The target was a Tox-ART-HYD1 domain-containing protein, possibly just one domain of it: MIVYHYTSEKAYNQIMRTREFYPSFFSTALDAAYGEGWYFTDLPPSSSDKELYQLWGQPVPERVKRYLMFDIDESLLQNTRTHVYRLPLETIEGRILKLNLRYTLQRRIVIRFIEGGER

The starting design was a helical minibinder of 71 residues: MTLKERAEELLDRIAEATTEAERDRYAAQLFELVPKLSVSEQIDLAAQIEGGDPETQRRYVEAGRRYLARQ

The predicted pose of the binder on its target:
Amino acid sequence: MIVYHYTSEKAYNQIMRTREFYPSFFSTALDAAYGEGWYFTDLPPSSSDKELYQLWGQPVPERVKRYLMFDIDESLLQNTRTHVYRLPLETIEGRILKLNLRYTLQRRIVIRFIEGGER
Amino acid sequence: MTLKERAEELLDRIAEATTEAERDRYAAQLFELVPKLSVSEQIDLAAQIEGGDPETQRRYVEAGRRYLARQ
Repeated sequence: MIVYHYTSEKAYNQIMRTREFYPSFFSTALDAAYGEGWYFTDLPPSSSDKELYQLWGQPVPERVKRYLMFDIDESLLQNTRTHVYRLPLETIEGRILKLNLRYTLQRRIVIRFIEGGER
Repeated sequence: MTLKERAEELLDRIAEATTEAERDRYAAQLFELVPKLSVSEQIDLAAQIEGGDPETQRRYVEAGRRYLARQ
């Protein structure tokens, strides 16, 4: 499925420079039981700021300016709440999601980075 | 000192530590402190970590992985 990670300008530039996407070891208090891993939404960049702010339960203008777009097999994602998906930390050997790799399972691509962008 | 300021200090300790044992000790304190922060404070802290320098992020991830393996 197509999913997005929204982030700040600073974090975006760093991730795109290094091609390394580090996991989160905690989420918002709303997702505390599933803190470790990479978090995504199915809400596309055409979504309003108001829609994106619901992901954090408050306005976060500095965190919705840039996005990383991925195609990830739904079977790897945990739906933690409406529009929020977690890729568990253990899914990636080495615990760093590398943007330049296509991850495979049984000879099928199950994770790939598509593009970064600005809203 | 607020709990958020203490969490930020623990991040600095993780970045500055010269041994894995020292980093692991600070990481454990940080992970036990985070659930005590407000939602807004957790969001701010996560943004600080994600925007942090790559070496600091790598050290944080490695220490966090070891912490979770012991839980």

The site centered on a target loop bearing the aromatic rings of Tyr22, Phe25 and Phe26, which the binder covered with its second, third and fourth helices. Binder helix 3 also reached target Trp56, Gln58 and Arg63, along with a polar spot at His5 and Thr7. All structures here were computed, and each effect on binding is a judgment drawn from how a prediction model rated the interface, with nothing measured. Mutations were made in the binder, each time on the current lead, and were carried forward only if they improved on it.

The first design, V34K, left predicted affinity about the same. Val34, in binder helix 2, had rested against target Phe26. Lysine kept that contact, as its long hydrocarbon stem allows, and added a hydrogen bond to the backbone of target Phe25. Binder Leu30 gained contact with Phe26 while binder Leu45 lost it, so the changes may have evened out.

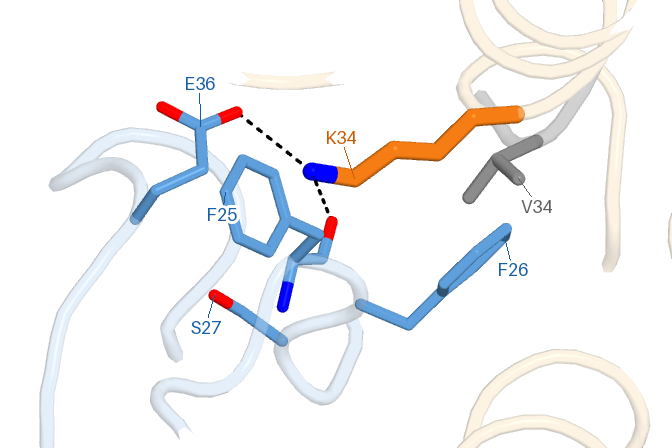
V34K beside target Phe25, Phe26, Ser27 and Glu36, with the old side chain in gray, the new one in orange and target residues in blue. These views use one predicted model apiece and draw its polar contacts as dashes; the text counts only contacts that most of the models share.

With S40F, the binder was less likely to bind, by the model. Ser40, in helix 3, had only grazed target Gln58, and with phenylalanine there the complex could not be placed reliably. A large nonpolar ring may be a poor match for this polar neighbor.

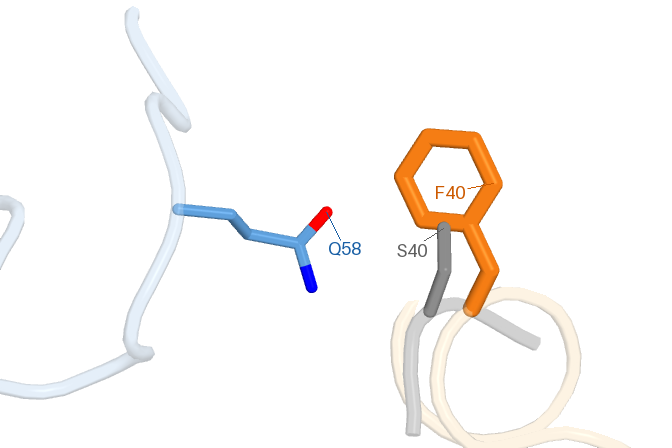
S40F near target Gln58.

P54I/R58F had a strongly negative predicted effect. In binder helix 4, Pro54 had touched target Gln14 and Arg58 had lain against target Tyr22. Both replacements were hydrophobic, and the model found no convincing arrangement for the complex, so the damage could not be traced to either one.

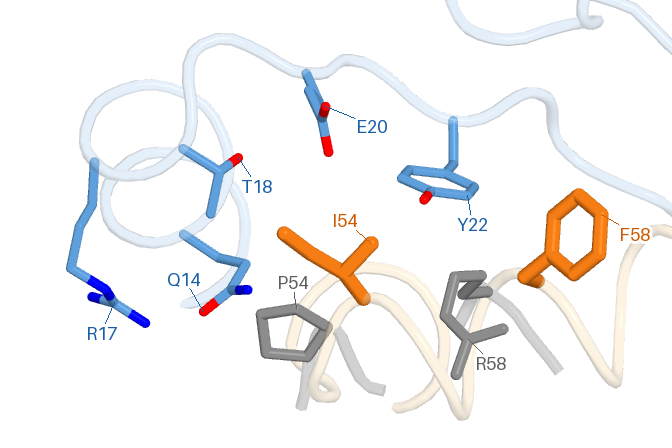
P54I/R58F with target Gln14, Arg17, Thr18, Glu20 and Tyr22.

For V34K/P54I, the modelled interface neither improved nor deteriorated. Binder Lys34 again bonded to the backbone of target Phe25, and now formed a salt bridge with target Glu36. Ile54 traded proline's contact with target Gln14 for Thr18 and Tyr22. Isoleucine was tolerated here, which cast suspicion on R58F, or the combination, in the previous design.

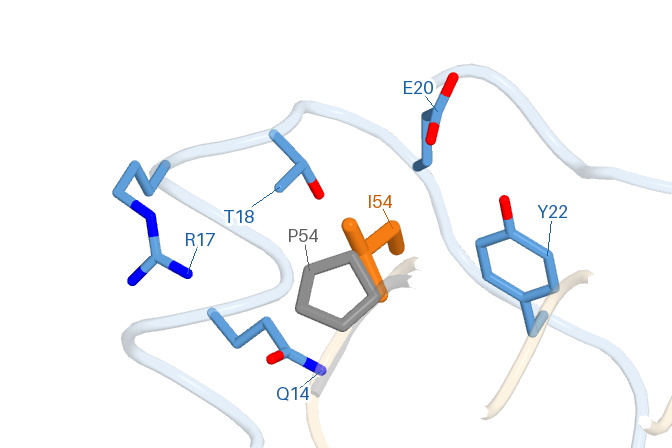
The P54I mutation among target Gln14, Arg17, Thr18, Glu20 and Tyr22.

Predicted affinity fell sharply with E50W/G64P, and no dependable binding mode emerged. Glu50, in binder helix 3, had hydrogen-bonded to target His5 and Thr7, touched Ala11 and formed a salt bridge with Arg63. Tryptophan is far bulkier and lacks the charge for that job. Gly64 had been just within reach of target Phe25, and a proline there could disrupt binder helix 4. Either change might have been enough.

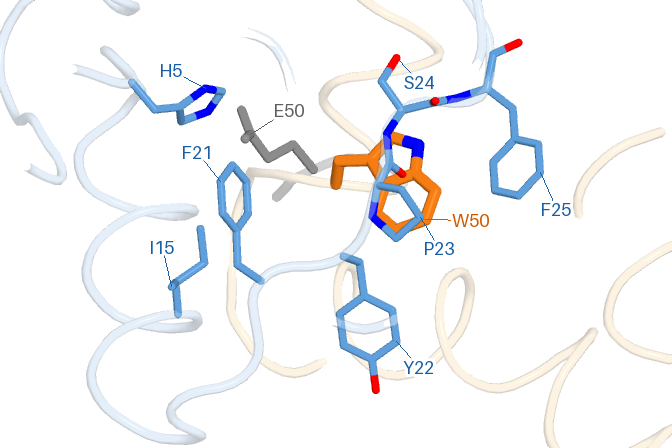
E50W laid onto the earlier design's pose, near target His5, Ile15, Phe21, Tyr22 and Phe25.

S40W was predicted to bind more weakly. As with phenylalanine, replacing the binder's small serine beside target Gln58 left the model unsure how the proteins met. Together, the aromatic substitutions suggested that this position did not welcome a bulky ring.

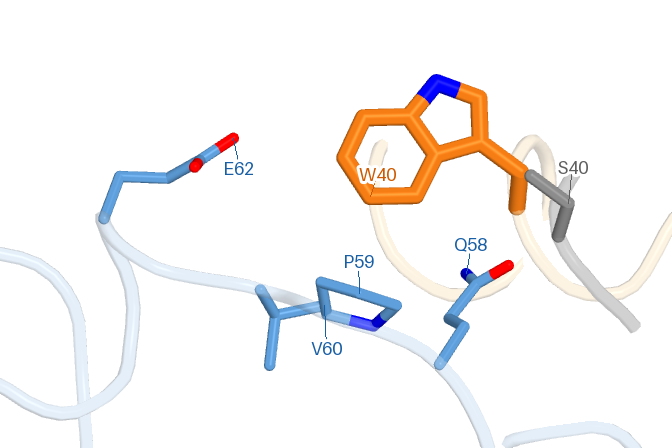
S40W beside target Gln58, Pro59, Val60 and Glu62.

E50A/Q57N made the binder much less likely to bind, by the model, and its placement became uncertain. Alanine removed the carboxylate that had engaged target His5, Thr7 and Arg63, while asparagine shortened the helix 4 side chain that had met target Tyr22. With both a large and a small replacement faring badly, binder Glu50 looked important, although it had never been changed alone.

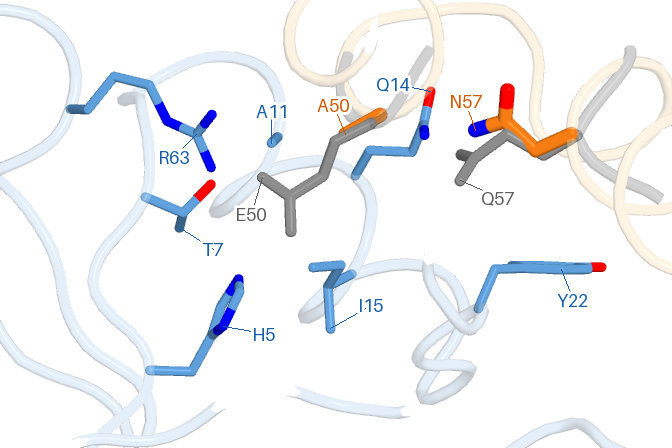
E50A/Q57N laid onto the earlier design's pose, with target His5, Thr7, Ala11, Tyr22 and Arg63.

With G51E/V61T, the modelled interface improved. Gly51, at the end of binder helix 3, had only skimmed target Lys10, Ala11 and Gln14. Glutamate hydrogen-bonded to target Ser8 and settled against Lys10 and Ala11, where its negative charge plausibly suited the lysine. In helix 4, Val61 had touched target Tyr22, Pro23 and Phe25, whereas threonine kept only Pro23. The contacts made Glu51 the likelier contributor, but the mutations arrived together, and both went into the new lead.

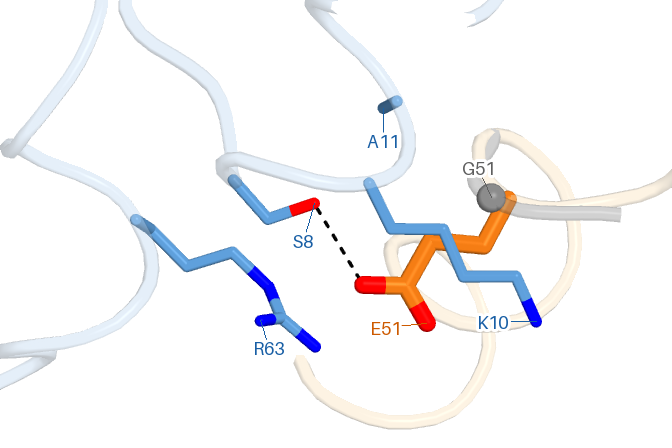
G51E with target Ser8, Lys10, Ala11 and Arg63.

V39N lowered predicted affinity. In the current lead, Val39 of helix 3 sat against the target's Leu30, a natural hydrophobic pairing. With asparagine, the binder adopted a different pose, in which the new side chain met target Glu62. Losing the nonpolar contact may have helped unsettle the original arrangement.

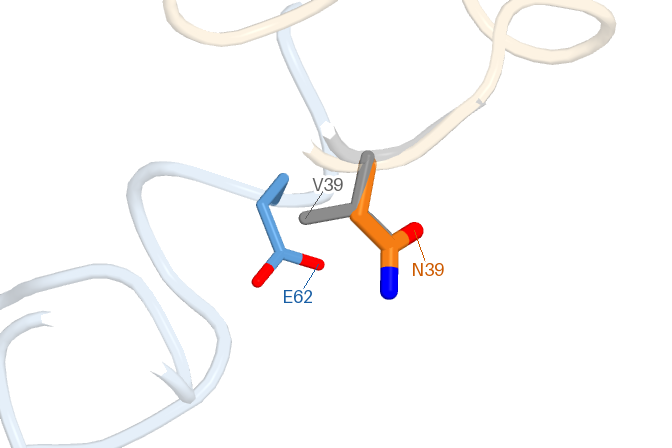
V39N near target Glu62, with the old binder laid onto the new pose.

P54I on its own had essentially no predicted effect. Binder Pro54 lay only loosely near target Gln14, Thr18 and Tyr22 in this lead, and isoleucine made firmer contact with each. Elsewhere, binder Ile49 lost touch with target Phe25. Filling the space around position 54 brought no net benefit, and the lead kept its proline.

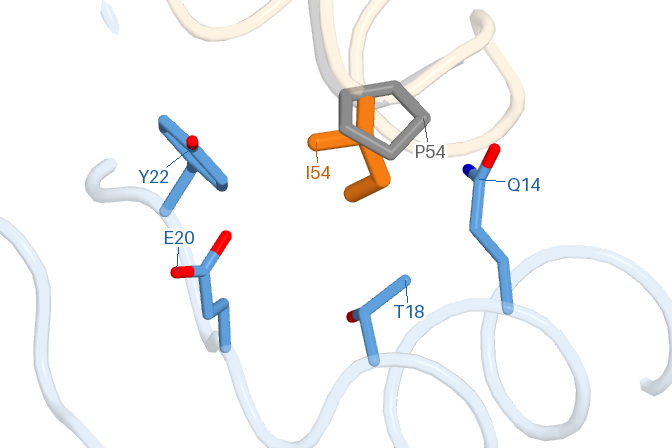
P54I beside target Gln14, Thr18, Glu20 and Tyr22.

Q42K/G64A was predicted to bind more tightly. Gln42, in binder helix 3, had contacted target Thr28 and Ala29 and hydrogen-bonded to the Ala29 backbone, while lysine merely brushed that loop. Ala64, however, set a methyl group against target Phe25, which glycine had hardly reached, and binder Thr61 gained contact with the same ring. Alanine also favors a helix more than glycine does. That made G64A the easier gain to explain, though it was not isolated. Both mutations joined the lead.

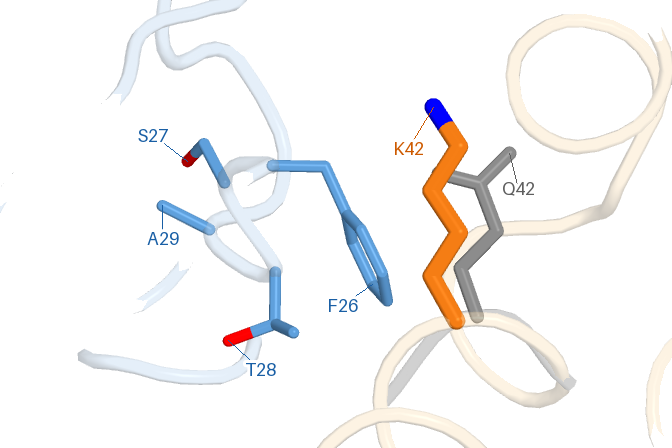
Q42K along target Phe26, Ser27, Thr28 and Ala29.

The predicted effect of R58F/A64Y was negative. Binder Phe58 lay against target Tyr22, as arginine had, and Tyr64 kept alanine's contact with target Phe25 while extending to Glu36. The contacts did not explain the decline. The larger rings may have fitted awkwardly, or the loss of arginine's charge may have mattered.

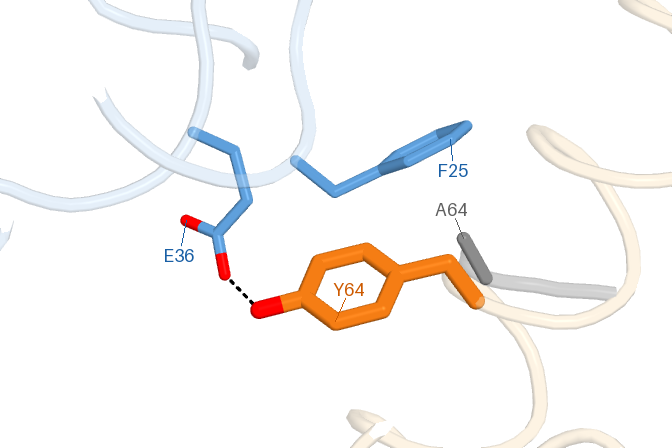
The A64Y mutation next to target Phe25 and Glu36.

V34K/P54I, applied to the current lead, caused the modelled interface to deteriorate. Binder Lys34 again bonded to the target's Phe25 backbone and paired with Glu36, and Ile54 added target Tyr22 to proline's contact with Thr18. Binder Val39 lost its contact with target Leu30, but no clear cause stood out. The same pair had been neutral in the starting design, so its effect appeared to depend on the surrounding sequence.

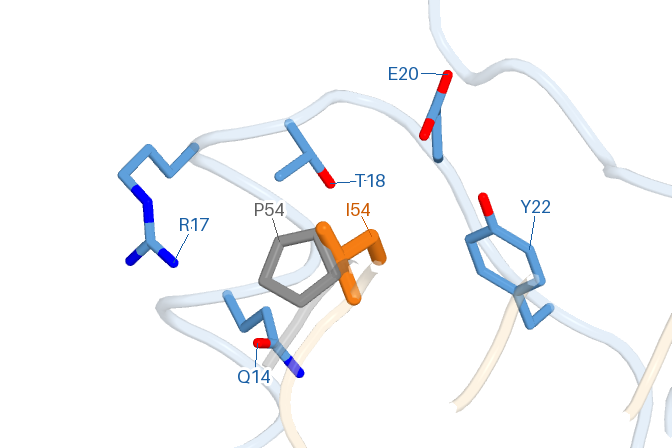
The P54I mutation with target Gln14, Arg17, Thr18, Glu20 and Tyr22.

I49L left the binder less likely to bind, by the model. Both side chains reached from helix 3 to target Phe26, and they differ only in where they branch. Binder Val39 shifted from target Leu30 to Ala29. The contacts offered little explanation, though isoleucine's shape may simply have fitted better beside the ring.

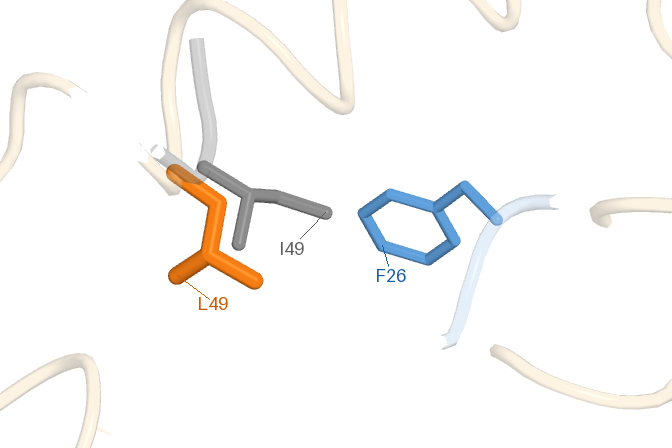
I49L against target Phe26.

With D53Q, predicted affinity increased. Position 53 lies in the binder loop between helices 3 and 4, and neither aspartate nor glutamine did more than graze target Gln14. Farther away, binder Ser40 gained a hydrogen bond to target Gln58, and binder Val39 left target Leu30. The benefit was probably indirect, perhaps from removing a negative charge or altering the loop's preferred shape. Gln53 became part of the lead.

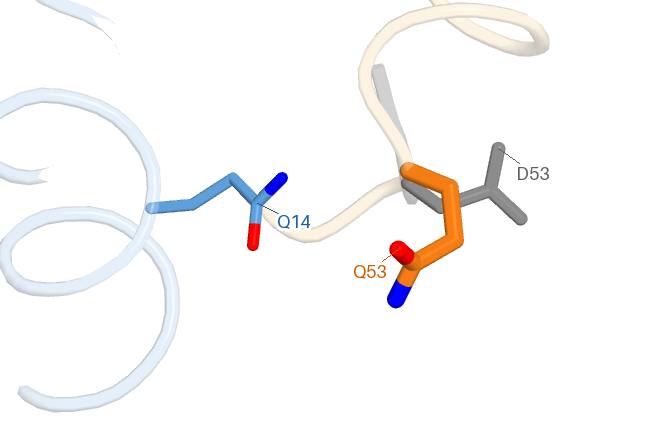
D53Q near target Gln14.

L11I/E51G was predicted to bind far more weakly, and the model could not settle on a complex. Leu11, in binder helix 1, had no consistent contact with the target, although changing it could have affected the fold. Returning position 51 to glycine removed the side chain that bonded to target Ser8 and lay against Lys10 and Ala11, the more direct explanation.

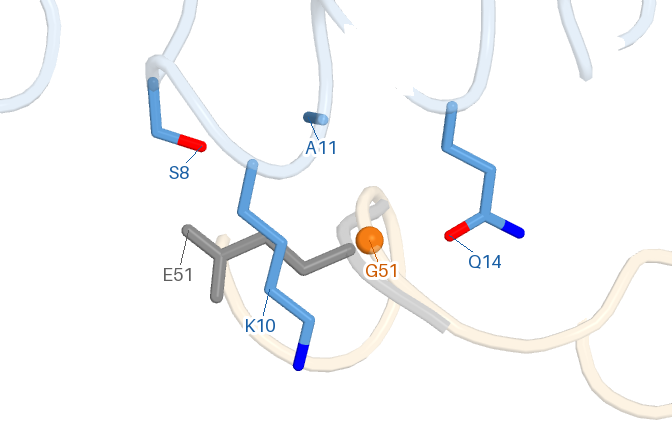
The E51G mutation beside target Ser8, Lys10, Ala11 and Gln14.

P54I, tried alone on this lead, had a large negative predicted effect. Binder Pro54 had rested on target Gln14 and Thr18. Isoleucine touched Thr18 and Tyr22 and made a backbone hydrogen bond to Gln14, while binder Ser40 lost its bond to target Gln58. These changes hardly accounted for so large a drop from a previously neutral mutation. Proline's rigidity at the start of helix 4 may have mattered more with Gln53 next to it.

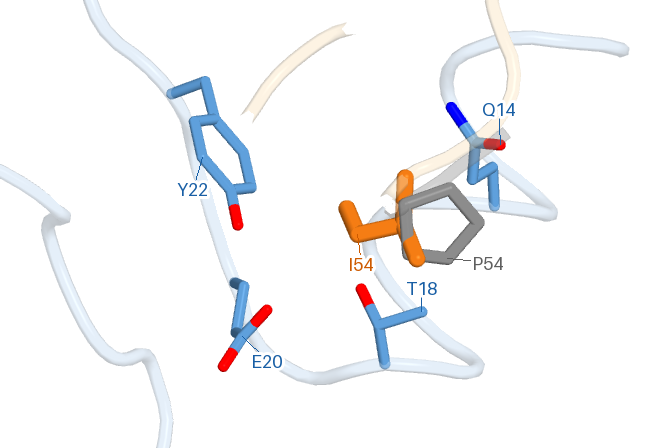
P54I among target Gln14, Thr18, Glu20 and Tyr22.

The modelled interface deteriorated with V39N/P54I. Binder Asn39 kept valine's contact with target Ala29 and added hydrogen bonds to the backbones of target Ala29 and Trp56. Ile54 again gave up proline's snug contact with target Gln14 and reached Tyr22. The decline was milder than with P54I alone, so asparagine may have compensated in part here, but not enough to match the lead.

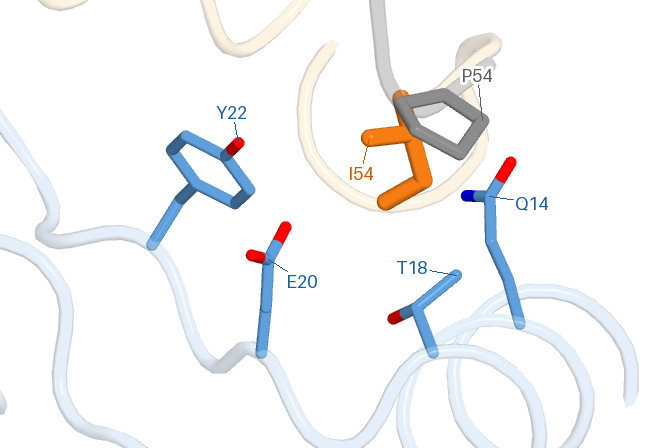
The P54I mutation near target Gln14, Thr18, Glu20 and Tyr22.

V34K/E51G brought a steep decrease in predicted affinity. Binder Lys34 made its familiar bonds to the target's Phe25 backbone and Glu36. Gly51 formed backbone hydrogen bonds to target Lys10 and Gln14, but lacked glutamate's bond to Ser8 and its side-chain contact with Lys10 and Ala11. Since V34K alone had been neutral earlier, and both designs carrying E51G fared very poorly, losing Glu51 was the likelier cause.

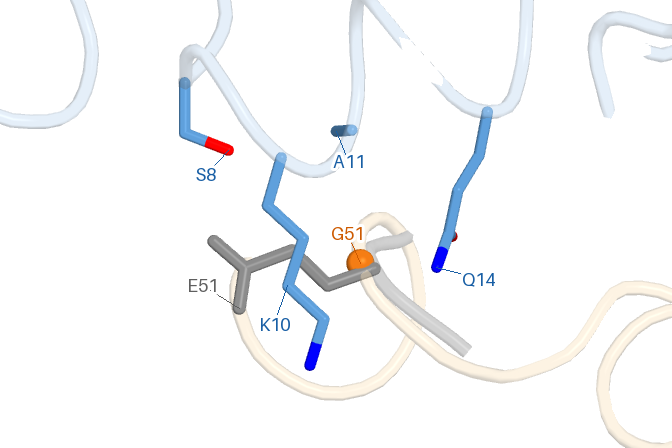
The E51G mutation with target Ser8, Lys10, Ala11 and Gln14.

The best design overall carried Q42K/G51E/D53Q/V61T/G64A. It had a confidently modelled interface and was predicted to bind much more tightly than the starting design: MTLKERAEELLDRIAEATTEAERDRYAAQLFELVPKLSVSEKIDLAAQIEEGQPETQRRYTEAARRYLARQ

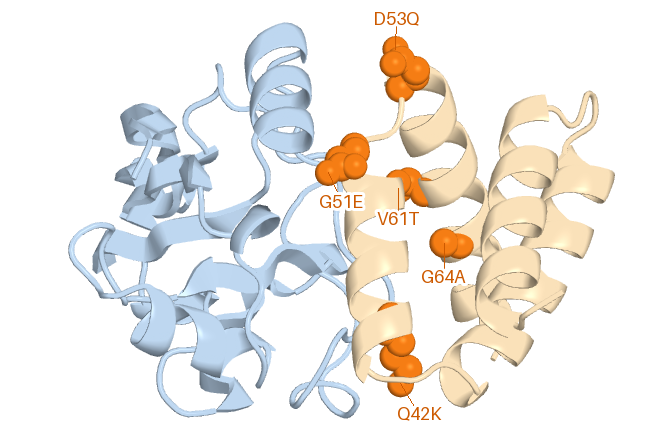
The whole final complex, with the target in pale blue, the binder in pale orange and side chains that differ from the start as orange spheres.

For this target, the predictions favored a closely fitted, largely nonpolar surface over the aromatic loop. Binder Val34, Leu45, Ala46 and Ile49 covered target Phe26, with isoleucine preferred to leucine at position 49. Binder Phe31, Tyr60, Thr61, Ala64, Arg65 and Leu68 surrounded target Phe25, and the small alanine at 64 featured in the best designs. Binder Gln57 and Arg58 lay against target Tyr22, while Val39 and Ile43 met the target around Ala29 and Trp56.

Beside that surface, the predictions favored acidic side chains on binder helix 3: Glu50 bonding to target His5 and Thr7, and Glu51 bonding to target Ser8 alongside Lys10. In the final model, binder Asp44 supplied the salt bridge to target Arg63. The preferred binder also had a small polar serine at 40 facing target Gln58, a neutral glutamine at 53, and proline at 54 against target Gln14 and Thr18.

The predictions argued against aromatic rings at binder position 40, asparagine alone at 39, and isoleucine at 54 in the improved sequence. Designs that removed either Glu50 or Glu51, put phenylalanine at 58, or placed proline or tyrosine at 64 also fared worse, though those mutations always came with a partner. Extra contacts were not enough in themselves, as Lys34 and Ile54 repeatedly made new ones without raising predicted affinity.